# Recognizing a charged strand of EutN with an antibody Fv

This site on the bacterial ethanolamine utilization protein EutN poses a mixed chemical problem. A β-strand offers backbone hydrogen bonds and nonpolar side chains, then runs straight into a lysine and a glutamate, with more lysines nearby. A binder must cover the nonpolar stretch while accommodating opposite charges side by side.

Target: MNSSVAIIKEIPLDGTKKGLIAVSKVDAPYGEGSDSVASIGISLSGDAKSPEWKVHIPLGNIDDVIAALQLIK

Starting Fv: VH: EVQLVESGAEVKKPGSSVKVSCMASGGTFKNFALSWVRQAPGQGLEWMGGIIRVLDKINYAQKFQGRVTITADASTSTVYMELSSLRSEDTAVYYCARRYDEDGEVVDIFVMNVWGQGTTVTVSS VL: QSALTQPASLSGSPGQSITISCSGSSSDVDLYIDSSWYQQHPGKAPKLIIYDDSKRPSGVSDRLSGSKSGTTASLTISGLQAEDEADYYCSSLLLNNIIVFGGGTKLTVL

Backbone model:
């Protein structure tokens, strides 16, 4: 498997001692030839490489997700 | 063991350009992010710009936009910073800095735990 | 000049605790994502001492601690020692992917 993960930013998770939100770019997330995605992971342990939860967001959806999040602020 | 090794000190005249190199020695030079930070004598740290290679993204601080160019050469594990139209206020130590993580997965440009030794650039009339 | 405001200097006696503040512009609290702190001794490159608001890199003393509330980050040094005399810089990543440094605080240990 030649999947490649680059953790672009780790954000401290509010309300926890060491939790974090990991925002990553993932190449070949579903095997060779699959399109890259953004990944948002939640780690309670502080290990961004082993999140308890994560979601994959197609790169073409990122602007819409950003806009929606801005409505909640 | 990971090091960033910068090019040697430079003395320049006003109006000229300088190009400082920053070479990764030891460790991994893949999916990287690297910043250039300068410090004038007796002054604070000033972020100039940085590159996030895996995103093909280069950002510059507004103060340096139009005068600074950051480039990278993966075959030599080297990043370059070129500053043009030099003036006396550009006299400073120029650092390169990056995040290093043993498995190379964290490419966070903001967390700079590895620093070059600094390159002194003197601009004198 | 700097979007992050630090006191220019602070002093303390050996054994005391001191806190260095770092405040972002109050006009837009949403610009600042997180904070880090750097220690710099004369003639040396900066050294990362706090990242992700409160984490210490390996090899950094547990006498140093960081916290953040709103747009204000704080570095606390307990049990002051002579080697803590240095310049201290906070830094933040902004939403437009720009990194800023505070103006620096010169800490003197008397």
């Amino acid at each position: 498997m030649n999947s490649s993960v680059a953790i672009i930013k780790e954000i401290p998770l509010d309300g926890t001692k060491k939790g974090l939100i990991a925002v990553s770019k993932v190449d070949a997330p579903y095997g060779e030839g699959s399109d890259s995605v953004a990944s948002i992971g939640i780690s309670l342990s502080g290990d961004a490489k082993s999140p308890e939860w994560k979601v994959h967001i197609p790169l073409g959806n990122i602007d819409d997700v950003i806009a929606a999040l801005q409505l909640i602020k | 063991e990971v090091q960033l090794v910068e090019s040697g000190a430079e003395v320049k005249k006003p109006g000229s350009s300088v190009k400082v190199s920053c070479m990764a020695s030891g460790g991994t030079f893949k999916n990287f992010a690297l910043s250039w930070v300068r410090q004038a004598p007796g002054q604070g740290l000033e972020w100039m710009g940085g590159i996030i290679r895996v995103l093909d993204k280069i950002n510059y601080a507004q103060k340096f936009q139009g005068r600074v160019t950051i480039t990278a050469d993966a075959s030599t594990s080297t990043v370059y910073m070129e500053l043009s139209s030099l003036r006396s206020e550009d006299t400073a130590v120029y650092y390169c800095a990056r995040r290093y993580d043993e498995d190379g997965e964290v490419v966070d440009i903001f967390v700079m735990n590895v620093w070059g030794q600094g390159t002194t650039v003197t601009v004198s009339s | 000049q700097s979007a992050l405001t630090q006191p220019a200097s602070l002093s303390g006696s050996p054994g005391q605790s001191i806190t260095i503040s770092c405040s972002g512009s109050s006009s837009d609290v949403d610009l600042y994502i997180d904070s880090s702190w750097y220690q710099q001794h004369p003639g040396k490159a900066p050294k990362l001492i706090i990242y992700d608001d409160s984490k210490r890199p390996s090899g950094v003393s547990d006498r140093l601690s960081g916290s953040k509330s709103g747009t204000t980050a704080s570095l606390t040094i307990s049990g002051l020692q002579a080697e803590d005399e240095a310049d201290y810089y906070c830094s933040s990543l902004l939403l437009n992917n720009i990194i800023v440094f505070g103006g620096g605080t010169k800490l003197t240990v008397l």

Numbering runs sequentially along each chain, without an antibody numbering scheme. All structures and effects on binding are computed judgments of a modelled interface, and none is measured.

At the start, heavy-chain Glu105 and Val107 in CDR-H3 pair their backbones with target Ile7. Heavy-chain Asp101 and Asp103 form salt bridges with target Lys49, while heavy-chain Asp108 and light-chain Asp34 and Asp52 engage target Lys9. Each candidate is compared with the parent, the best design up to that point.

## Candidate 1

Heavy-chain E105Q with light-chain L31N is expected to enhance affinity. Like the glutamate before it, Gln105 in CDR-H3 pairs with the backbone of target Ile7 and rests against Lys49. Position 31 in CDR-L1 makes no lasting contact in either form. The contacts do not explain the gain, and neither replacement can be credited alone. Both are carried forward.

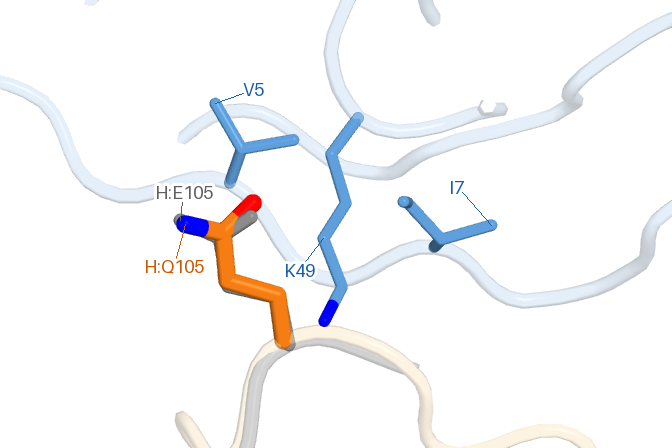
Heavy-chain E105Q beside target Val5, Ile7 and Lys49, with the old side chain gray, the new one orange and target residues blue. These views use one predicted model apiece and draw its polar contacts as dashes; the text counts only contacts that most of the models share.

## Candidate 2

With heavy-chain V107T and D108W, predicted affinity falls sharply, and no reliable bound structure emerges. In the parent, Val107 pairs with the backbone of target Ile7, while Asp108 lies against Ile8 and forms a salt bridge with Lys9. Tryptophan removes that charge and adds bulk, and threonine makes the pairing segment more polar. Either could be responsible.

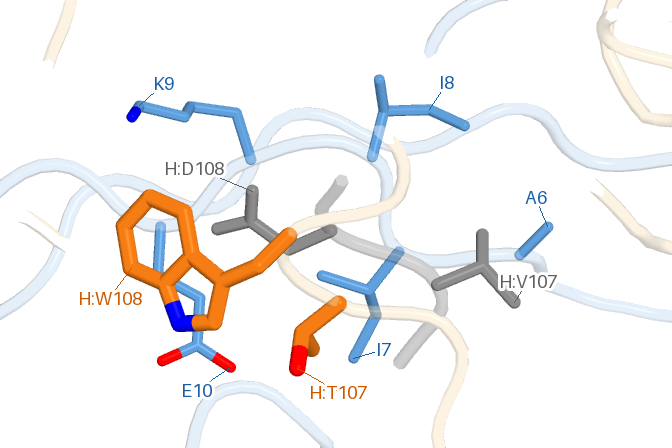
Heavy-chain D108W and V107T near target Ala6, Ile7, Ile8, Lys9 and Glu10.

## Candidate 3

Heavy-chain V106I and V107T together are expected to reduce affinity greatly. The parent's Val106 sits against target Ile7, next to the backbone pairing of Val107, but this candidate cannot be placed with confidence. V107T is shared with candidate 2, which casts suspicion on its hydroxyl, although it is never tested alone.

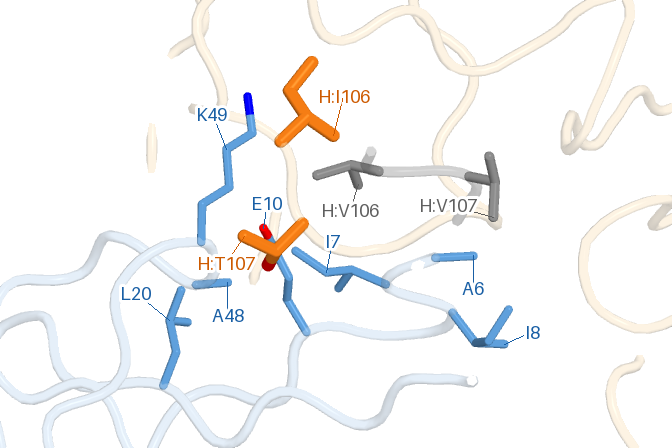
Heavy-chain V107T and V106I, laid onto the parent's pose, near target Ala6, Ile7, Ile8 and Lys49.

## Candidate 4

Light-chain L93E leaves predicted affinity about the same. In CDR-L3, Glu93 keeps the leucine's contact with target Lys9 and adds a salt bridge. Meanwhile heavy-chain Phe110 loses touch with that lysine, and heavy-chain Asp108 comes close to target Glu10. These changes may cancel, or a lysine already paired with carboxylates may gain little from another. The parent stays.

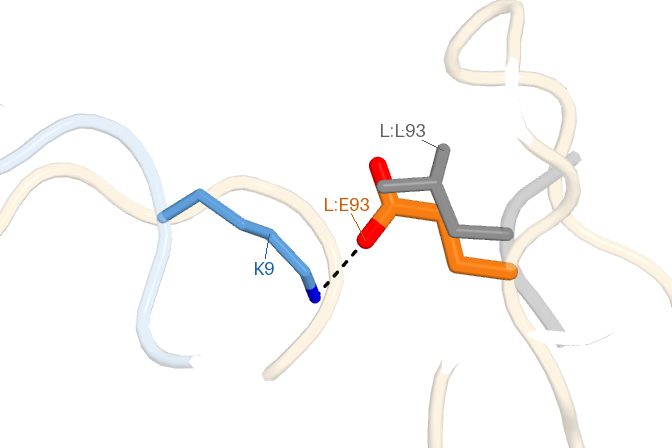
Light-chain L93E beside target Lys9.

## Candidate 5

When heavy-chain Q105I is combined with light-chain D52H, predicted affinity rises. Ile105 preserves the backbone pairing and Lys49 contact while adding nonpolar contact with target Ile7. In CDR-L2, Asp52 sits near the like charge of target Glu10 in the parent; His52 instead hydrogen-bonds to it and touches Leu20. Heavy-chain Arg99 also gains a salt bridge with Glu10.

Better packing and relief of repulsion are both plausible causes. This candidate becomes the parent.

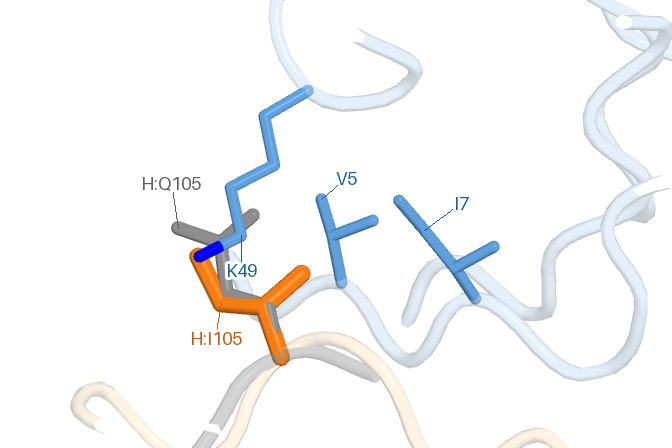
Heavy-chain Q105I beside target Val5, Ile7 and Lys49.

## Candidate 6

Heavy-chain D101Y causes a steep fall in predicted affinity, leaving the binding mode uncertain. Asp101 in CDR-H3 forms a salt bridge with target Lys49, which neutral tyrosine cannot reproduce. The large ring may also disturb the loop.

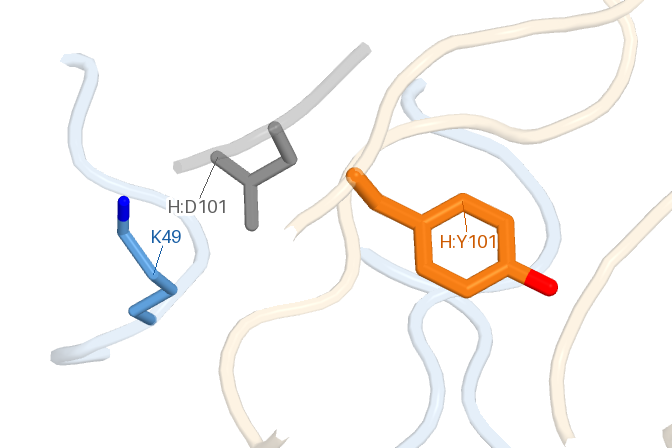
Heavy-chain D101Y near target Lys49.

## Candidate 7

Predicted affinity is essentially unchanged by light-chain D30G. Asp30 in CDR-L1 only grazes target Lys73, and glycine makes no persistent contact. Some other contacts shift, including the loss of light-chain Asp53 from target Pro12, but this edge of the interface appears to contribute little. The replacement is not kept.

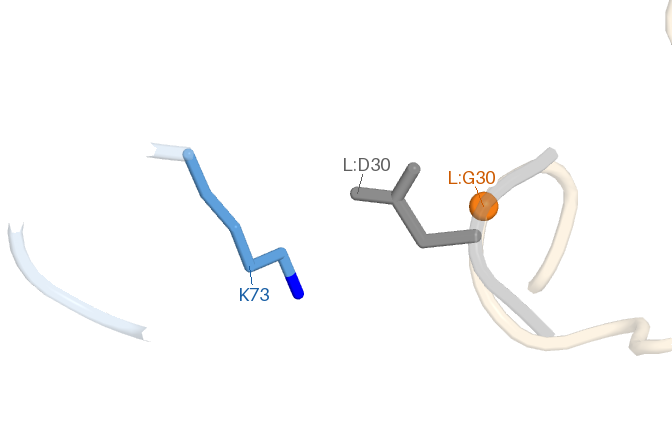
Light-chain D30G near target Lys73.

## Candidate 8

Heavy-chain D108E is expected to enhance affinity. Glu108 retains the salt bridge with target Lys9 and adds contact with Ile8, although it gives up a hydrogen bond to the Glu10 backbone and remains near that residue's charge. The extra methylene probably lets it lie along the strand while still reaching the lysine.

Light-chain His52 shifts its hydrogen bond to the backbone of target Glu10 and meets Pro12, while heavy-chain Asn31 reaches target Ala6. This candidate is the new parent.

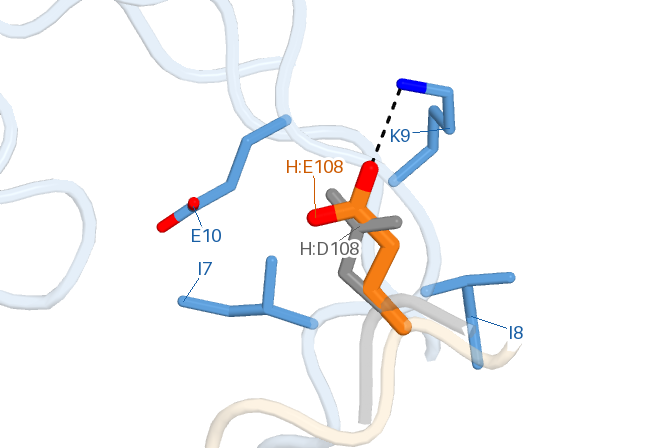
Heavy-chain D108E beside target Ile7, Ile8, Lys9 and Glu10.

## Candidate 9

Pairing heavy-chain I105V with light-chain D34Y is expected to reduce affinity severely, and no dependable complex is modelled. The parent's Ile105 covers target Val5, Ile7 and Lys49, and valine offers less surface. Tyr34 in CDR-L1 cannot replace the aspartate's salt bridge with target Lys9. Since earlier parents tolerate even polar residues at 105, the tyrosine is the likelier cause, though this is not isolated.

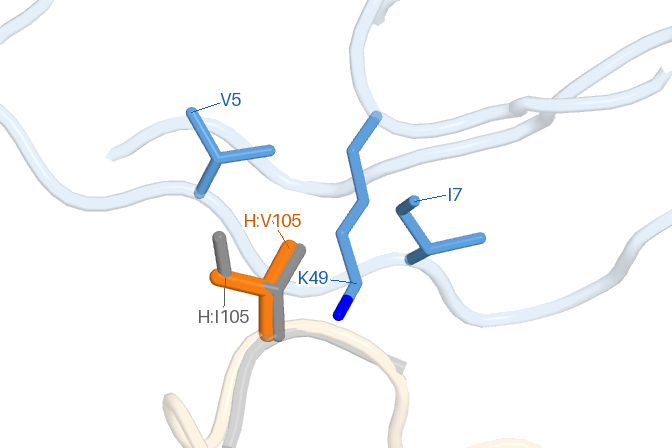
Heavy-chain I105V near target Val5, Ile7 and Lys49.

## Candidate 10

Heavy-chain I58T makes no appreciable difference to predicted affinity. Neither side chain at this CDR-H2 position stays in contact with the target, so the added polarity presumably goes unfelt at the interface. The parent is retained.

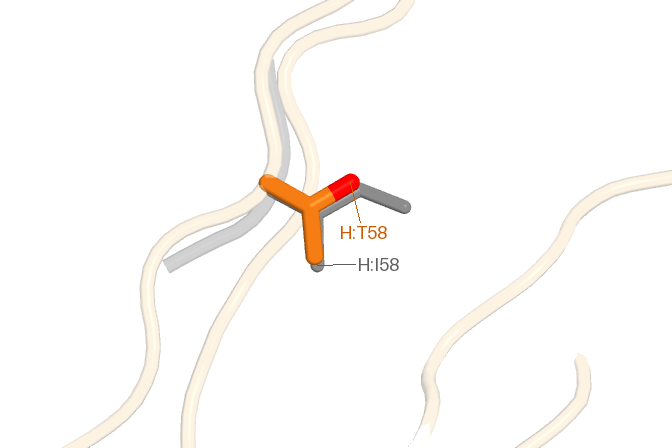
Heavy-chain I58T, with no target residue close enough to be drawn.

## Candidate 11

With heavy-chain R99H and D101K, predicted affinity drops a long way. His99 loses the arginine's salt bridge with target Glu10. Lys101 loses the aspartate's salt bridge with target Lys49 and merely brushes Glu10. Charge complementarity in CDR-H3 thus suffers on both fronts, and the shares of the loss cannot be separated.

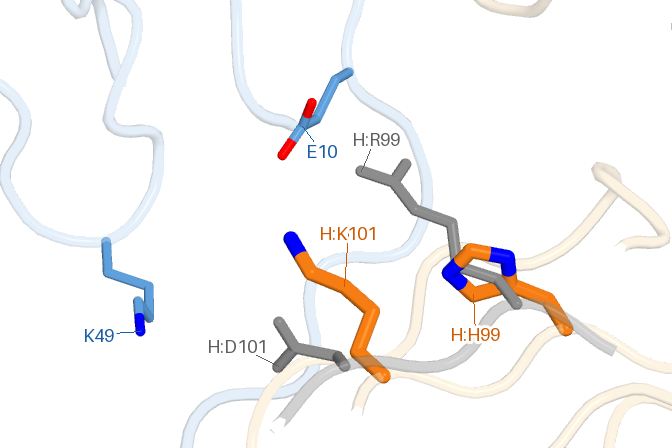
Heavy-chain D101K and R99H near target Glu10 and Lys49.

## Candidate 12

Heavy-chain V106F with light-chain H52Y is expected to reduce affinity substantially. Phe106 extends beyond target Ile7 to Glu10 and Lys49. Tyr52 hydrogen-bonds to Glu10 but lacks the histidine's contacts with its backbone and with Pro12. Heavy-chain Ile105 also loses target Val5, and Glu108 no longer lies against Lys9. The larger rings may be displacing well-fitted neighbors.

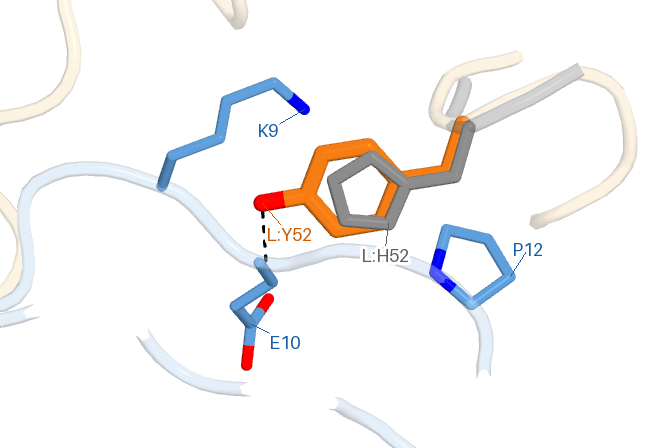
Light-chain H52Y beside target Lys9, Glu10 and Pro12.

## Candidate 13

Predicted affinity falls with heavy-chain D101S and D103N. Ser101 loses contact with the target, and Asn103 touches target Lys49 without forming the former salt bridge. Light-chain Asp30 now pairs with target Lys73, but this does not make up the loss. The decline is milder than with D101Y, suggesting that tyrosine costs more than the missing charge alone.

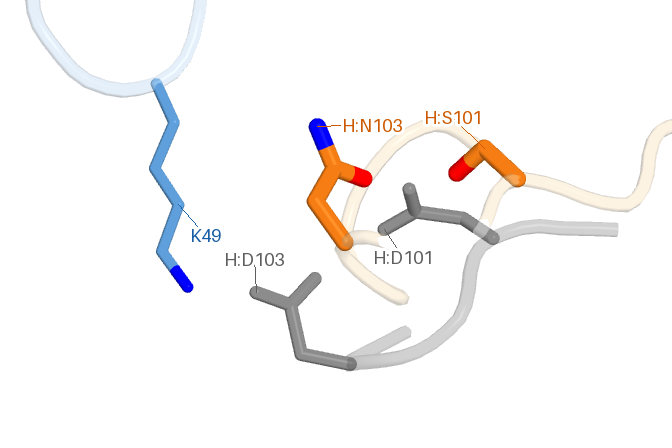
Heavy-chain D103N and D101S near target Lys49.

## Candidate 14

Heavy-chain V54A and L55F, both in CDR-H2, are expected to reduce affinity. Ala54 keeps the backbone hydrogen bond to target Lys25 but no longer reaches Ala6, which heavy-chain Asn31 also leaves and Val107 now touches. Phe55 meets target Ile8 and Lys25, just as leucine does. Poorer packing around Ala6 is plausible, though the ring may contribute too.

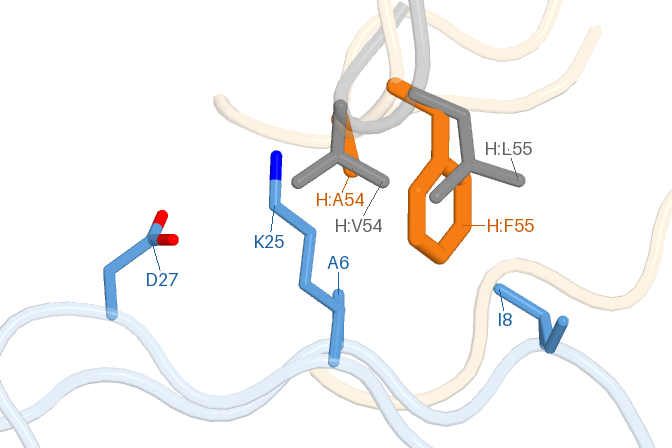
Heavy-chain V54A and L55F beside target Ala6, Ile8, Lys25 and Asp27.

## Candidate 15

Heavy-chain I105F lowers predicted affinity. Phe105 maintains the backbone pairing and the contact with target Lys49 but loses isoleucine's packing against Val5 and Ile7. Heavy-chain Asp101 also loses its salt bridge with Lys49. A flat ring apparently fits this nonpolar patch less well than a branched aliphatic chain.

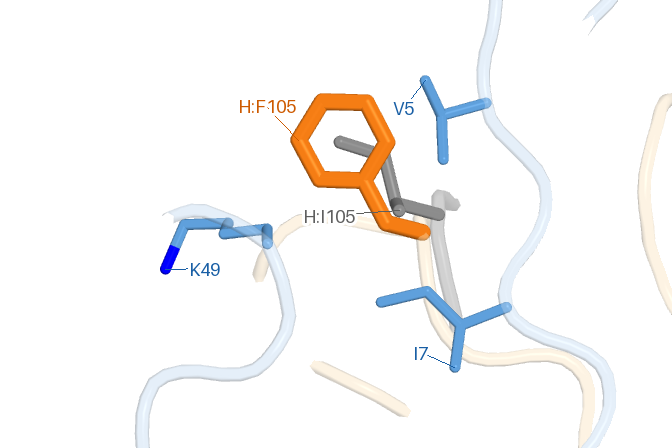
Heavy-chain I105F beside target Val5, Ile7 and Lys49.

## Candidate 16

Heavy-chain E108D with light-chain H52D brings a large fall in predicted affinity. Asp108 still pairs with target Lys9 but loses Ile8. Asp52 gives up the hydrogen bond to the backbone of target Glu10 and puts like charges together again. This design differs from candidate 5 only at light-chain 52 and falls further below the parent, which supports a contribution from histidine itself.

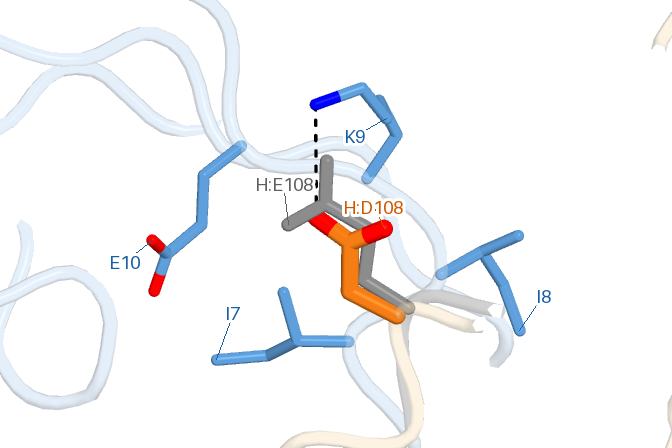
Heavy-chain E108D beside target Ile7, Ile8, Lys9 and Glu10.

## Candidate 17

Heavy-chain V54Y is expected to reduce affinity. Tyr54 keeps contact with target Ala6, lies against Lys25 and Asp27, and hydrogen-bonds to Ser4 and Asp27. However, valine's backbone hydrogen bond to Lys25 disappears, as does the contact of heavy-chain Asn31 with Ala6. The ring may shift CDR-H2, and its new polar contacts may not repay the cost of shedding water.

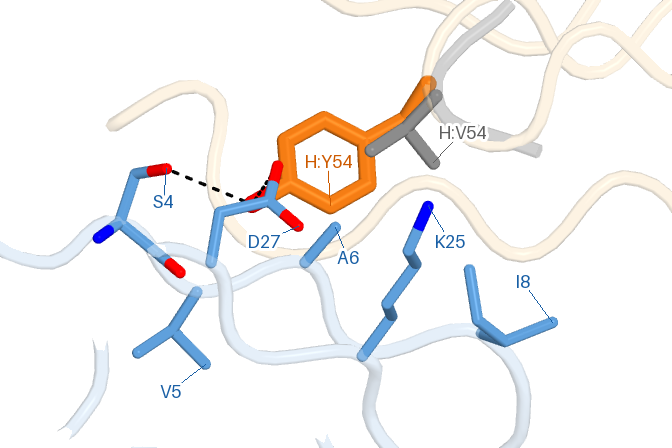
Heavy-chain V54Y beside target Ser4, Ala6, Lys25 and Asp27.

## What the site asks of a binder

Candidate 8 is the best design overall, with a confidently modelled interface and much higher predicted affinity than the start. Its net replacements are heavy-chain E105I and D108E and light-chain L31N and D52H.

Final Fv: VH: EVQLVESGAEVKKPGSSVKVSCMASGGTFKNFALSWVRQAPGQGLEWMGGIIRVLDKINYAQKFQGRVTITADASTSTVYMELSSLRSEDTAVYYCARRYDEDGIVVEIFVMNVWGQGTTVTVSS VL: QSALTQPASLSGSPGQSITISCSGSSSDVDNYIDSSWYQQHPGKAPKLIIYHDSKRPSGVSDRLSGSKSGTTASLTISGLQAEDEADYYCSSLLLNNIIVFGGGTKLTVL

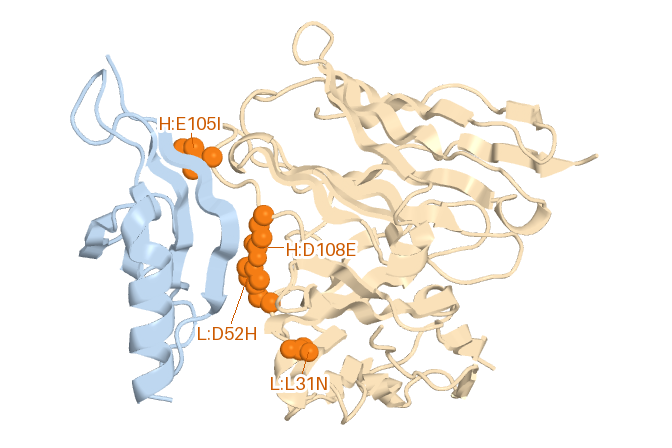
The final complex, with the target pale blue, the binder pale orange and side chains that differ from the start as orange spheres.

The predictions favor a CDR-H3 that pairs with the backbone of target Ile7 through heavy-chain 105 and 107, with isoleucine at 105 and valines at 106 and 107. In CDR-H2, they favor the compact aliphatic Val54 and Leu55 against target Ala6, Ile8 and Lys25.

Around this core, they favor matching each charge locally. Target Lys49 suits heavy-chain Asp101 and Asp103. Target Lys9 suits light-chain Asp34 and the longer acid at heavy-chain 108, with no clear gain from another acid at light-chain 93. Target Glu10 suits heavy-chain Arg99 and a histidine at light-chain 52. Light-chain 30 and heavy-chain 58 appear tolerant.

The predictions argue against removing the established salt bridges, placing an acid at light-chain 52, or crowding the interface with large aromatic rings, and they cast doubt on threonine at heavy-chain 107. Added contacts seem useful here only when the existing fit along the strand survives.